The target is an SHSP domain-containing protein from Pentapetalae.

Target sequence: MGGQDSADNPGVRPAVVLTGTAKQGSYGPPIGLIDVGVSHSAYLFRVALPGIRNNQSNLKCGIQRDGRVHIQGVVPDELGLLKGSSTVYQMKLQQRSPPGPFTISFNLPGPVDPRLFSPIFQADGILEVVVMRHRTPSPPIDSVVPPL

Starting minibinder sequence: ETAEYFFYITPDGRRRFLRVLRRREGGRRRPLEVRVYELDPSGKRYVPLDYTEEEARELLRRLERRRREVKQ

Co-folded model of the target and the binder:
């Protein structure tokens, strides 16, 4: 009977002990925690995509003129294992996003120009995007006066 | 209009995206421009690759086909 969970005798600690804010995240938050910032000319957003950088994930990011953002991808299934550089480890705790397809959807505070969209997917697994805010569209006016 | 960025990794480990700009036209979105970019060695900047329009559209067709197959 497996009452031997090390808690008794062999000095043990559980295999993984959580403290601080990690204890509050015993369910991993959904992939795609988001920061959004605003300047006079642009929005910046950052999306946390842990585990996505190192694998084929079919990651897609779409932005619509009205400011809607849709990000889709796949979290790889690790099958209960973690692969190190020379050894495969059995997963004892998994707080990070469950495997499978994911969708992240949100609205920026206002409209954007999708042509002026600059993504960077950083080594730390954060997708950072700057997109220019859109001026209220005016129909092209046959104006004889230059923009000046 | 919309912009879509399809991120992928080549078999030799290069990080890329394909960008599609689409114009809204009568409820349809038509591709205006398809370009391919690769993350440079600094890891901080994507630079355009010399894909022809036909090569980039072929890549887009492959990526979109894969997505349709998932929806079956």
């Amino acid at each position: 009977m497996g009452g031997q969970d090390s808690a008794d005798n062999p000095g043990v600690r559980p295999a993984v002990v959580l403290t601080g804010t990690a204890k509050q995240g015993s369910y991993g938050p959904p992939i795609g925690l988001i920061d959004v910032g605003v300047s006079h000319s642009a929005y910046l957003f950052r999306v946390a995509l842990p585990g996505i950088r190192n694998n084929q994930s079919n990651l897609k990011c779409g932005i619509q003129r009205d400011g809607r953002v849709h990000i889709q991808g796949v979290v790889p299934d690790e099958l209960g294992l973690l692969k190190g550089s020379s050894t495969v480890y059995q997963m004892k705790l998994q707080q990070r996003s469950p495997p499978g397809p994911f969708t992240i959807s949100f609205n920026l505070p206002g409209p954007v120009d999708p042509r002026l969209f600059s993504p960077i997917f950083q080594a730390d697994g954060i997708l950072e995007v700057v997109v220019m805010r859109h001026r209220t569209p005016s129909p092209p006016i046959d104006s004889v006066v230059p923009p000046l | 209009e919309t912009a879509e960025y399809f991120f992928y990794i080549t078999p030799d480990g290069r990080r890329r995206f394909l960008r599609v700009l689409r114009r809204r036209e009568g409820g349809r979105r038509r591709p205006l421009e398809v370009r391919v970019y690769e993350l440079d060695p600094s890891g901080k900047r994507y630079v355009p690759l010399d894909y022809t329009e036909e090569e980039a559209r072929e890549l887009l067709r492959r990526l979109e086909r894969r997505r349709r197959e998932v929806k079956q």

All structures and binding effects described here are computed rather than measured, and should be read as predictions.

## Design 1: p.Ala3Met

The first swap replaces Ala3, in the binder's first strand, which forms a backbone hydrogen bond with target Ile63 and rests against target Pro114. Binding-wise, the p.Ala3Met variant is predicted to be essentially unchanged, so the starting sequence remains the running best. Methionine keeps both interactions and also reaches target Arg115 and Phe117, but the extra contact brings no evident benefit.

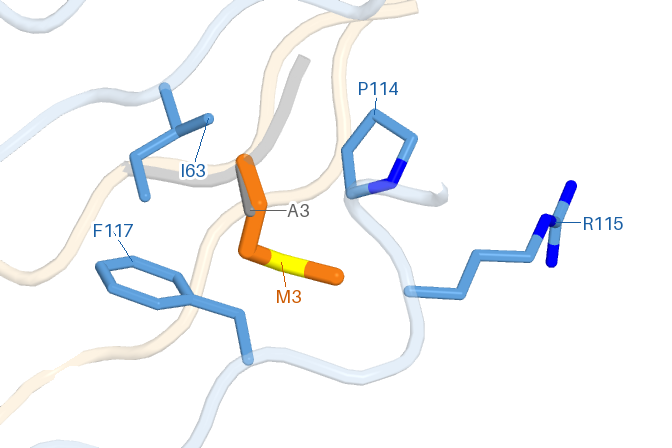
The p.Ala3Met swap, with the old side chain in gray, the new one in orange, and target Ile63, Pro114, Arg115 and Phe117 in blue. Throughout, dashed lines are the polar contacts of just the one model drawn; the text counts only contacts that most of the models share.

## Design 2: p.Ala3Leu and p.Phe7Tyr

Ala3, beside target Ile63 and Pro114, now changes together with Phe7, which pairs with the backbone of target Leu59 and lies against target Leu59, Pro119 and Leu127. The predicted effect of p.Ala3Leu with p.Phe7Tyr on binding is strongly negative, and neither is kept. The binder cannot be placed reliably on the target, so its new contacts are unknown. A branched leucine might crowd position 3, or the tyrosine hydroxyl might suit its nonpolar surroundings poorly, but the effects cannot be separated.

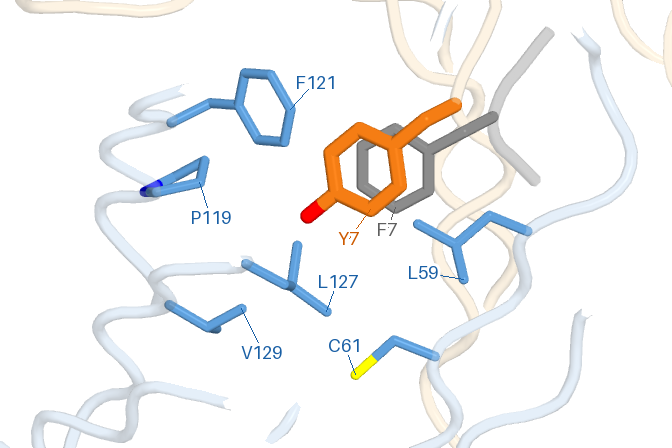
The p.Phe7Tyr swap, shown with target Leu59, Cys61, Pro119, Phe121, Leu127 and Val129.

## Design 3: p.Arg66His

Arg66, in the binder's helix, only grazes target Asn58. If p.Arg66His is engineered into this binder, the target is expected to find it much the same partner, and the running best stands. Histidine meets Asn58 just as lightly, while neighboring binder Arg67 gains contact with that residue. Position 66 seems too peripheral to matter much.

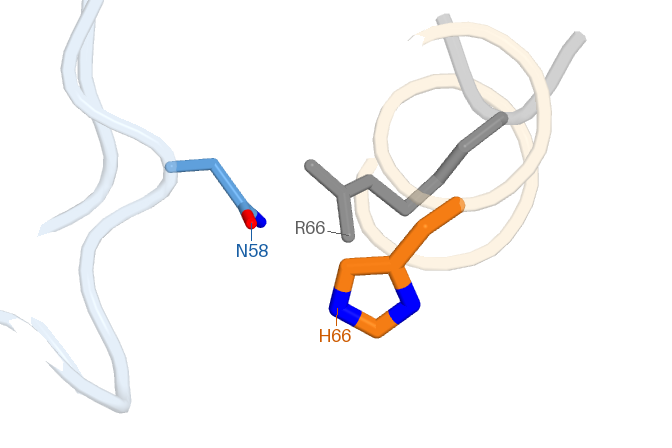
The p.Arg66His swap beside target Asn58.

## Design 4: p.Phe7Trp and p.Arg66Ser

These swaps enlarge Phe7, which sits against target Leu59, Pro119 and Leu127, and shorten Arg66, at the edge of target Asn58. Versus the running best, the double variant is predicted to be about as good a binder, and it is not carried forward. Tryptophan retains the old contacts and adds target Lys60 and Cys61, while serine makes no lasting contact. Binder Arg67 shifts toward target Asn58, its charge no longer close to Lys60. The larger ring appears tolerable here, although compensation between the swaps is possible.

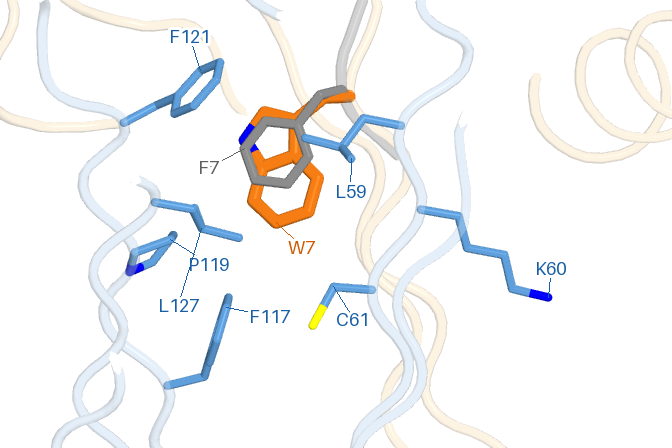
The p.Phe7Trp swap among target Leu59, Lys60, Cys61, Phe117, Pro119, Phe121 and Leu127.

## Design 5: p.Arg66Gln

A neutral amide replaces the charged Arg66, which skims target Asn58. For the p.Arg66Gln variant, modelled binding persists roughly unchanged, leaving the running best as it is. Glutamine makes the same marginal contact, further suggesting that a positive charge here contributes little.

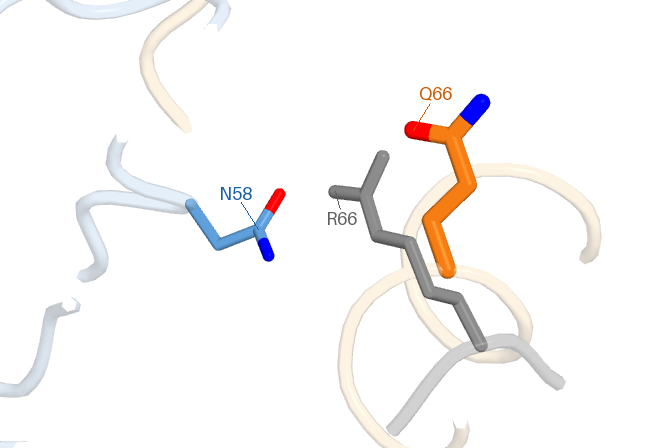
The p.Arg66Gln swap beside target Asn58.

## Design 6: p.Phe6Val and p.Ile9Trp

Both swaps lie in the binder's first strand, where Phe6 leans on target Lys60 and Ile9 touches target Asn54. Binding-wise, the variant is predicted to be impaired, and both swaps are dropped. Valine still meets Lys60, and tryptophan spreads over target Arg53, Asn54 and Phe121. Binder Arg67 gains contact with target Asn58 but loses its hydrogen bond to target Gln72. That loss, the missing ring at position 6 or the bulk at position 9 could each contribute.

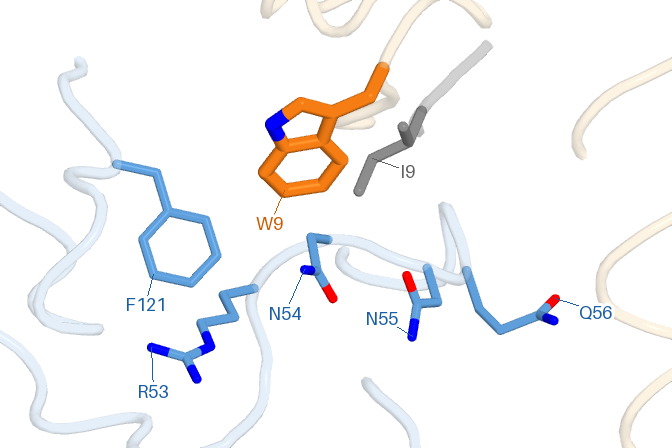
The p.Ile9Trp swap with target Arg53, Asn54, Asn55, Gln56 and Phe121.

## Design 7: p.Leu21Lys and p.Arg67Tyr

Leu21, in the binder's second strand, contacts target Arg115. Arg67, in its helix, hydrogen-bonds to target Gln72 and lies along target Lys60 despite their like charges. The computed effect of p.Leu21Lys with p.Arg67Tyr on binding is strongly negative, so the pair is discarded. No dependable bound arrangement emerges. Repulsion between the new lysine and Arg115 is plausible, but the tyrosine could equally be responsible.

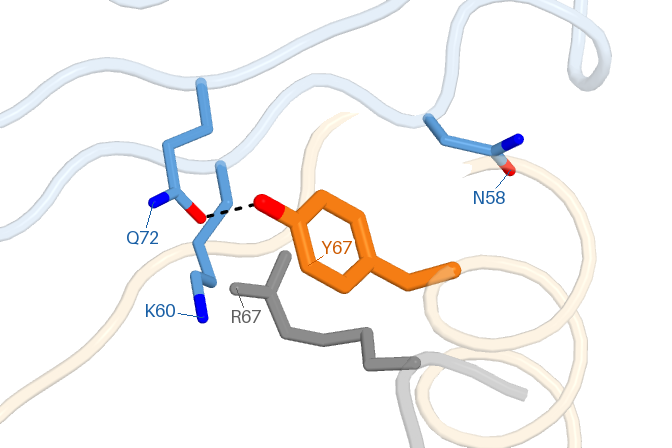
The p.Arg67Tyr swap, shown with target Asn58, Lys60 and Gln72.

## Design 8: p.Ile9Glu

This swap puts an acid in place of the nonpolar Ile9, which touches Asn54 in a target loop. If p.Ile9Glu is engineered into the binder, the target is predicted to find it a tighter partner, and this design becomes the running best. Glutamate settles against target Asn55 and hydrogen-bonds to it. A polar side chain probably suits this asparagine-rich loop better, and nearby target Arg53 may favor a negative charge, although no salt bridge appears.

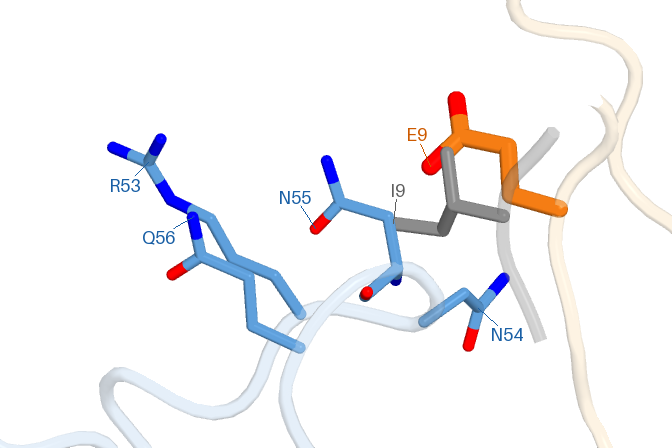
The p.Ile9Glu swap beside target Arg53, Asn54, Asn55 and Gln56.

## Design 9: p.Thr2Phe

Thr2 opens the binder's first strand and rests on target Gln64. Versus the running best, the p.Thr2Phe variant is predicted to be the stronger binder, so Phe2 is carried forward with Glu9. The ring also rests on Gln64, perhaps covering it more fully than threonine can. Elsewhere, binder Glu4 comes to lie against target Lys60, and binder Arg23 is no longer near the like-charged target Arg115, either of which may help.

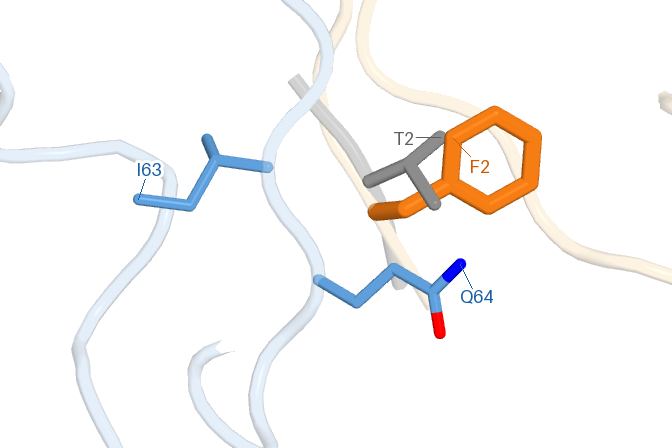
The p.Thr2Phe swap with target Ile63 and Gln64.

## Design 10: p.Tyr46Val

Tyr46 reaches target Pro119 from the binder's fourth strand. For the p.Tyr46Val variant, predicted binding stays about level, and the running best keeps its tyrosine. Valine scarcely reaches the proline, while binder Leu39 gains contact with target Phe121. Either the tyrosine contributes little or the new contact offsets its removal.

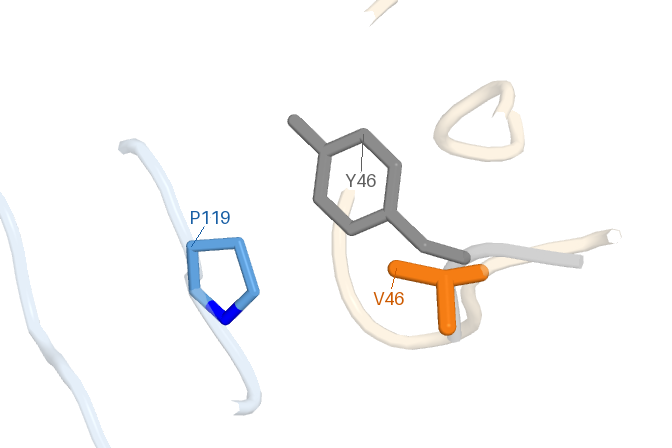
The p.Tyr46Val swap beside target Pro119.

## Design 11: p.Arg67Phe

In the running best, Arg67 lies against target Asn58 and Lys60 and hydrogen-bonds to target Gln72 and the Asn58 backbone. Binding-wise, the p.Arg67Phe variant is modelled as about unchanged, and it is not adopted. Phenylalanine touches the same residues without hydrogen bonds, and binder Glu4 loses its close fit against Lys60. Relief of the repulsion from Lys60 may balance these losses.

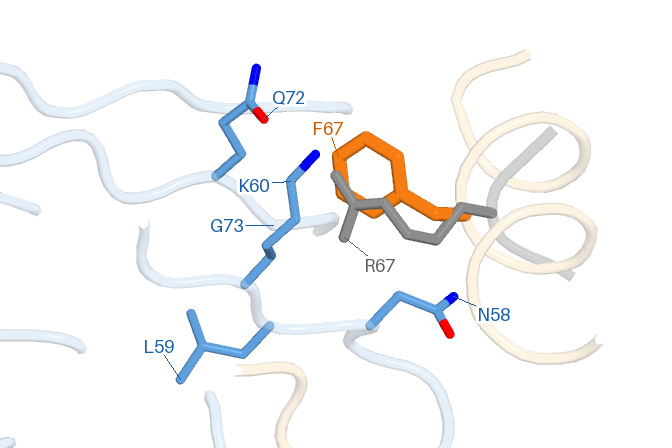
The p.Arg67Phe swap with target Asn58, Leu59, Lys60, Gln72 and Gly73.

## Design 12: p.Leu21Glu

Leu21, which lies against target Arg115, is exchanged for an acidic residue. The predicted effect of p.Leu21Glu on binding is negative, so leucine stays. Glutamate still touches Arg115 but forms no salt bridge with it. A likely reading is that this position offers nonpolar contact to the arginine, and that a carboxylate sheds water here without gaining a well-placed charge partner.

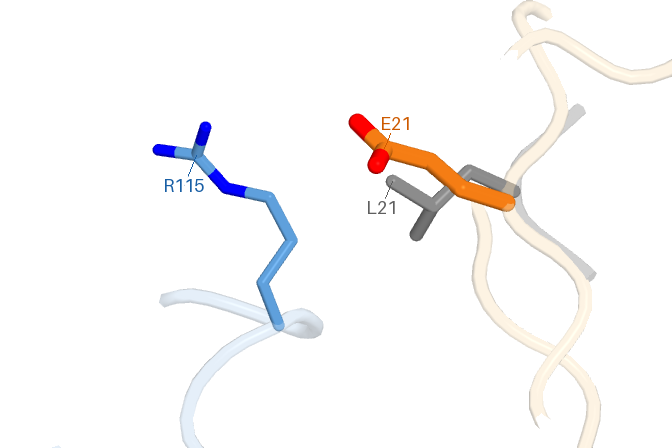
The p.Leu21Glu swap beside target Arg115.

## Design 13: p.Phe6Arg

Phe6, whose ring leans on target Lys60, now changes alone. With p.Phe6Arg engineered into the binder, the target is expected to find it a looser partner, and the swap is set aside. Arginine maintains the contact but brings a positive charge close to the lysine, which probably explains the decline. Binder Arg67 also loses its packing with Lys60 and its bond to the target Asn58 backbone. A new salt bridge from binder Glu1 to target Arg65, and contact between binder Phe2 and target Gly62, apparently do not compensate.

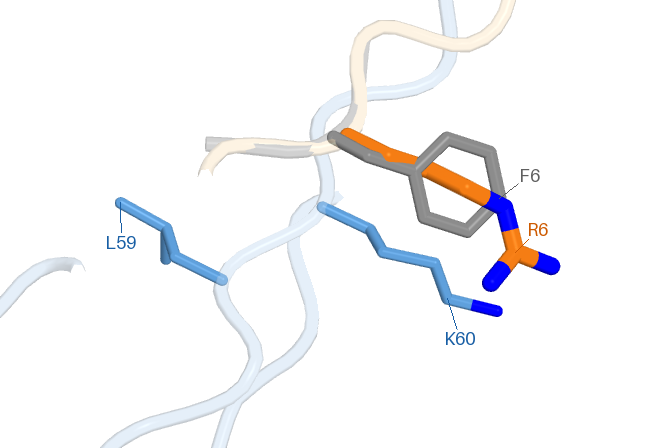
The p.Phe6Arg swap with target Leu59 and Lys60.

## Design 14: p.Ala3Met

This swap returns in a binder that now carries Phe2 and Glu9, with Ala3 still paired to target Ile63 and touching target Pro114. Versus the running best, the p.Ala3Met variant is predicted to be the weaker binder, and alanine is retained. Methionine preserves those interactions and reaches target Arg115, but binder Arg19 loses its hydrogen bond to the Arg115 backbone. The longer side chain may displace that bond, and the contrast with design 1 suggests that its cost depends on the surrounding sequence.

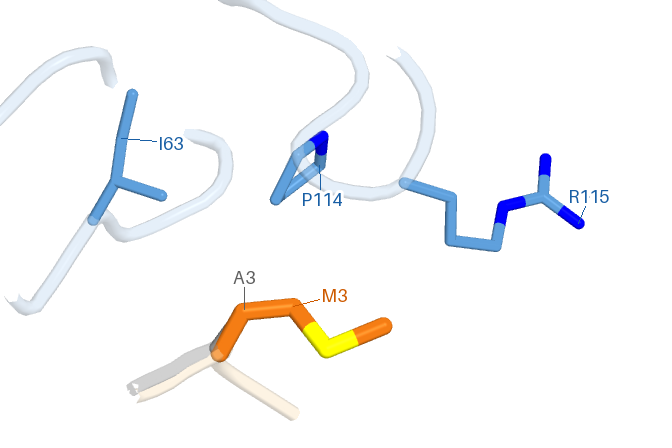
The p.Ala3Met swap with target Ile63, Pro114 and Arg115.

## Design 15: p.Glu4Phe

Glu4, in the binder's first strand, lies alongside target Lys60 and forms a salt bridge with it. For the p.Glu4Phe variant, predicted binding deteriorates sharply, and the running best stands. Phenylalanine touches the lysine but cannot pair with its charge. Contacts also shift around binder Tyr5 and Phe7, while binder Tyr46 leaves target Pro119 and binder Arg67 loses its bond to target Asn58. The missing salt bridge is the likeliest cause, possibly compounded by these rearrangements.

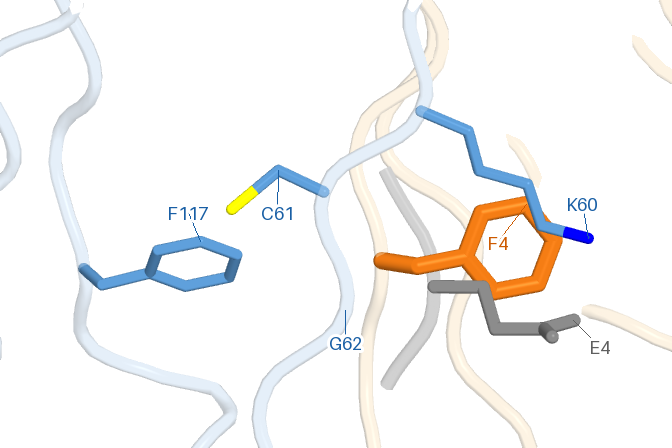
The p.Glu4Phe swap with target Lys60, Cys61, Gly62 and Phe117.

## Design 16: p.Phe6Tyr and p.Phe17Met

Phe6 contacts target Lys60, and Phe17, in the binder's second strand, contacts target Pro119. Binding-wise, the variant with p.Phe6Tyr and p.Phe17Met is predicted to be improved, and both swaps join the running best. Each new residue keeps its predecessor's partner, and binder Arg67 loses some contact with target Asn58, so the contacts do not explain the gain. Tyrosine may offer the lysine a more polar ring, or flexible methionine may fit the proline better, but neither can be credited alone.

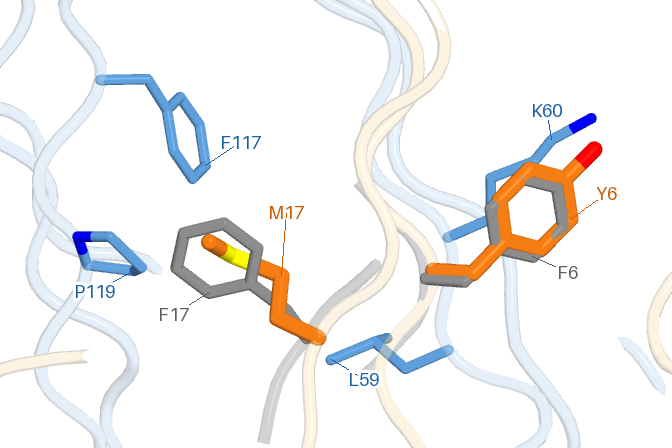
The p.Phe6Tyr and p.Phe17Met swaps with target Leu59, Lys60, Phe117 and Pro119.

## Design 17: p.Phe7Trp

Binder Phe7 now nestles among target Leu59, Phe117, Pro119 and Phe121, with its backbone bonded to Leu59. The modelled effect of p.Phe7Trp on binding is strongly negative, and phenylalanine stays. Tryptophan keeps the backbone bond and the Leu59 and Pro119 contacts, but trades the target's phenylalanines for Asn54, Lys60, Cys61 and Leu127. Binder Tyr46 also parts from Pro119. The larger ring probably cannot fit the aromatic cluster. Its tolerance in design 4 may reflect a background where Phe7 does not engage those rings, or the accompanying p.Arg66Ser.

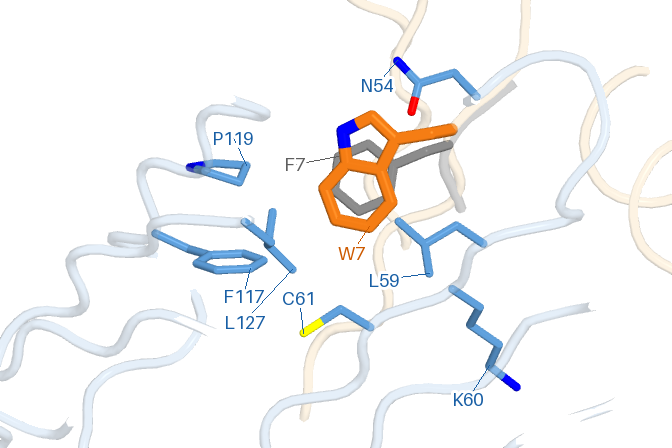
The p.Phe7Trp swap among target Asn54, Leu59, Lys60, Cys61, Phe117, Pro119 and Leu127.

## Design 18: p.Tyr8Asn

Tyr8, in the binder's first strand, rests against target Ser57. If p.Tyr8Asn is introduced, the target is predicted to find the binder a looser partner, so the swap is not kept. Asparagine makes no persistent contact, and the start of the strand shifts. Binder Phe2 moves from target Gln64 to Pro114, and the backbone bond of binder Ala3 switches from target Ile63 to Pro114. The tyrosine may therefore help keep the whole strand aligned.

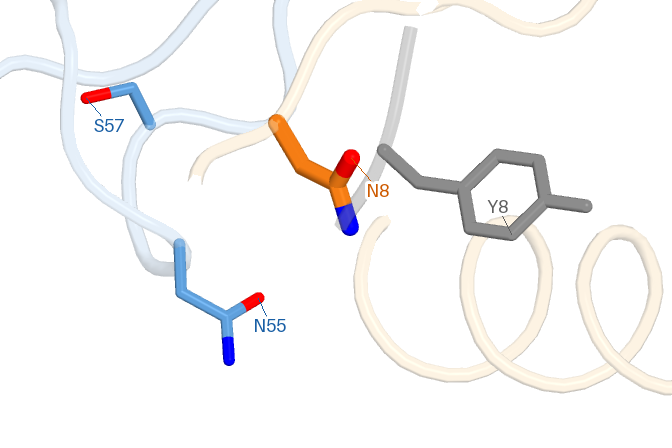
The p.Tyr8Asn swap with target Asn55 and Ser57.

## The resulting binder and the target's preferences

Design 16 is the best overall. It carries p.Thr2Phe, p.Phe6Tyr, p.Ile9Glu and p.Phe17Met, has a confidently modelled interface, and is predicted to bind far better than the starting sequence.

Final sequence: EFAEYYFYETPDGRRRMLRVLRRREGGRRRPLEVRVYELDPSGKRYVPLDYTEEEARELLRRLERRRREVKQ

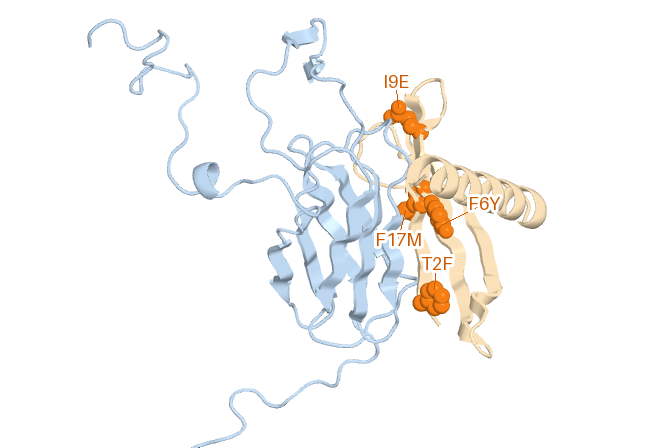
The whole final complex, with the target in pale blue, the binder in pale orange and the side chains that differ from the start as orange spheres.

The predictions favor a binder whose first strand carries the interface, pairing the backbones of positions 3, 5 and 7 with target Ile63, Cys61 and Leu59. Along that strand they favor a small alanine at 3 and phenylalanine at 7, with Tyr5, never varied, against target Phe117. Target Lys60 appears best served by an acid at binder position 4 and an aromatic ring at 6. Rings at 2 and 8 suit target Gln64 and Ser57, and glutamate at 9 suits the polar loop around target Asn55.

Beyond this strand, the predictions favor leucine at 21 against target Arg115, and methionine at 17, in combination with Tyr6, against target Pro119. Binder positions 46, 66 and 67 tolerate the single swaps tried. The changes to avoid are removing the acid at 4, placing a positive charge at 6, putting a charge at 21, trading the ring at 8 for a small polar group, and adding bulk at 3 or 7 once the surrounding contacts are in place.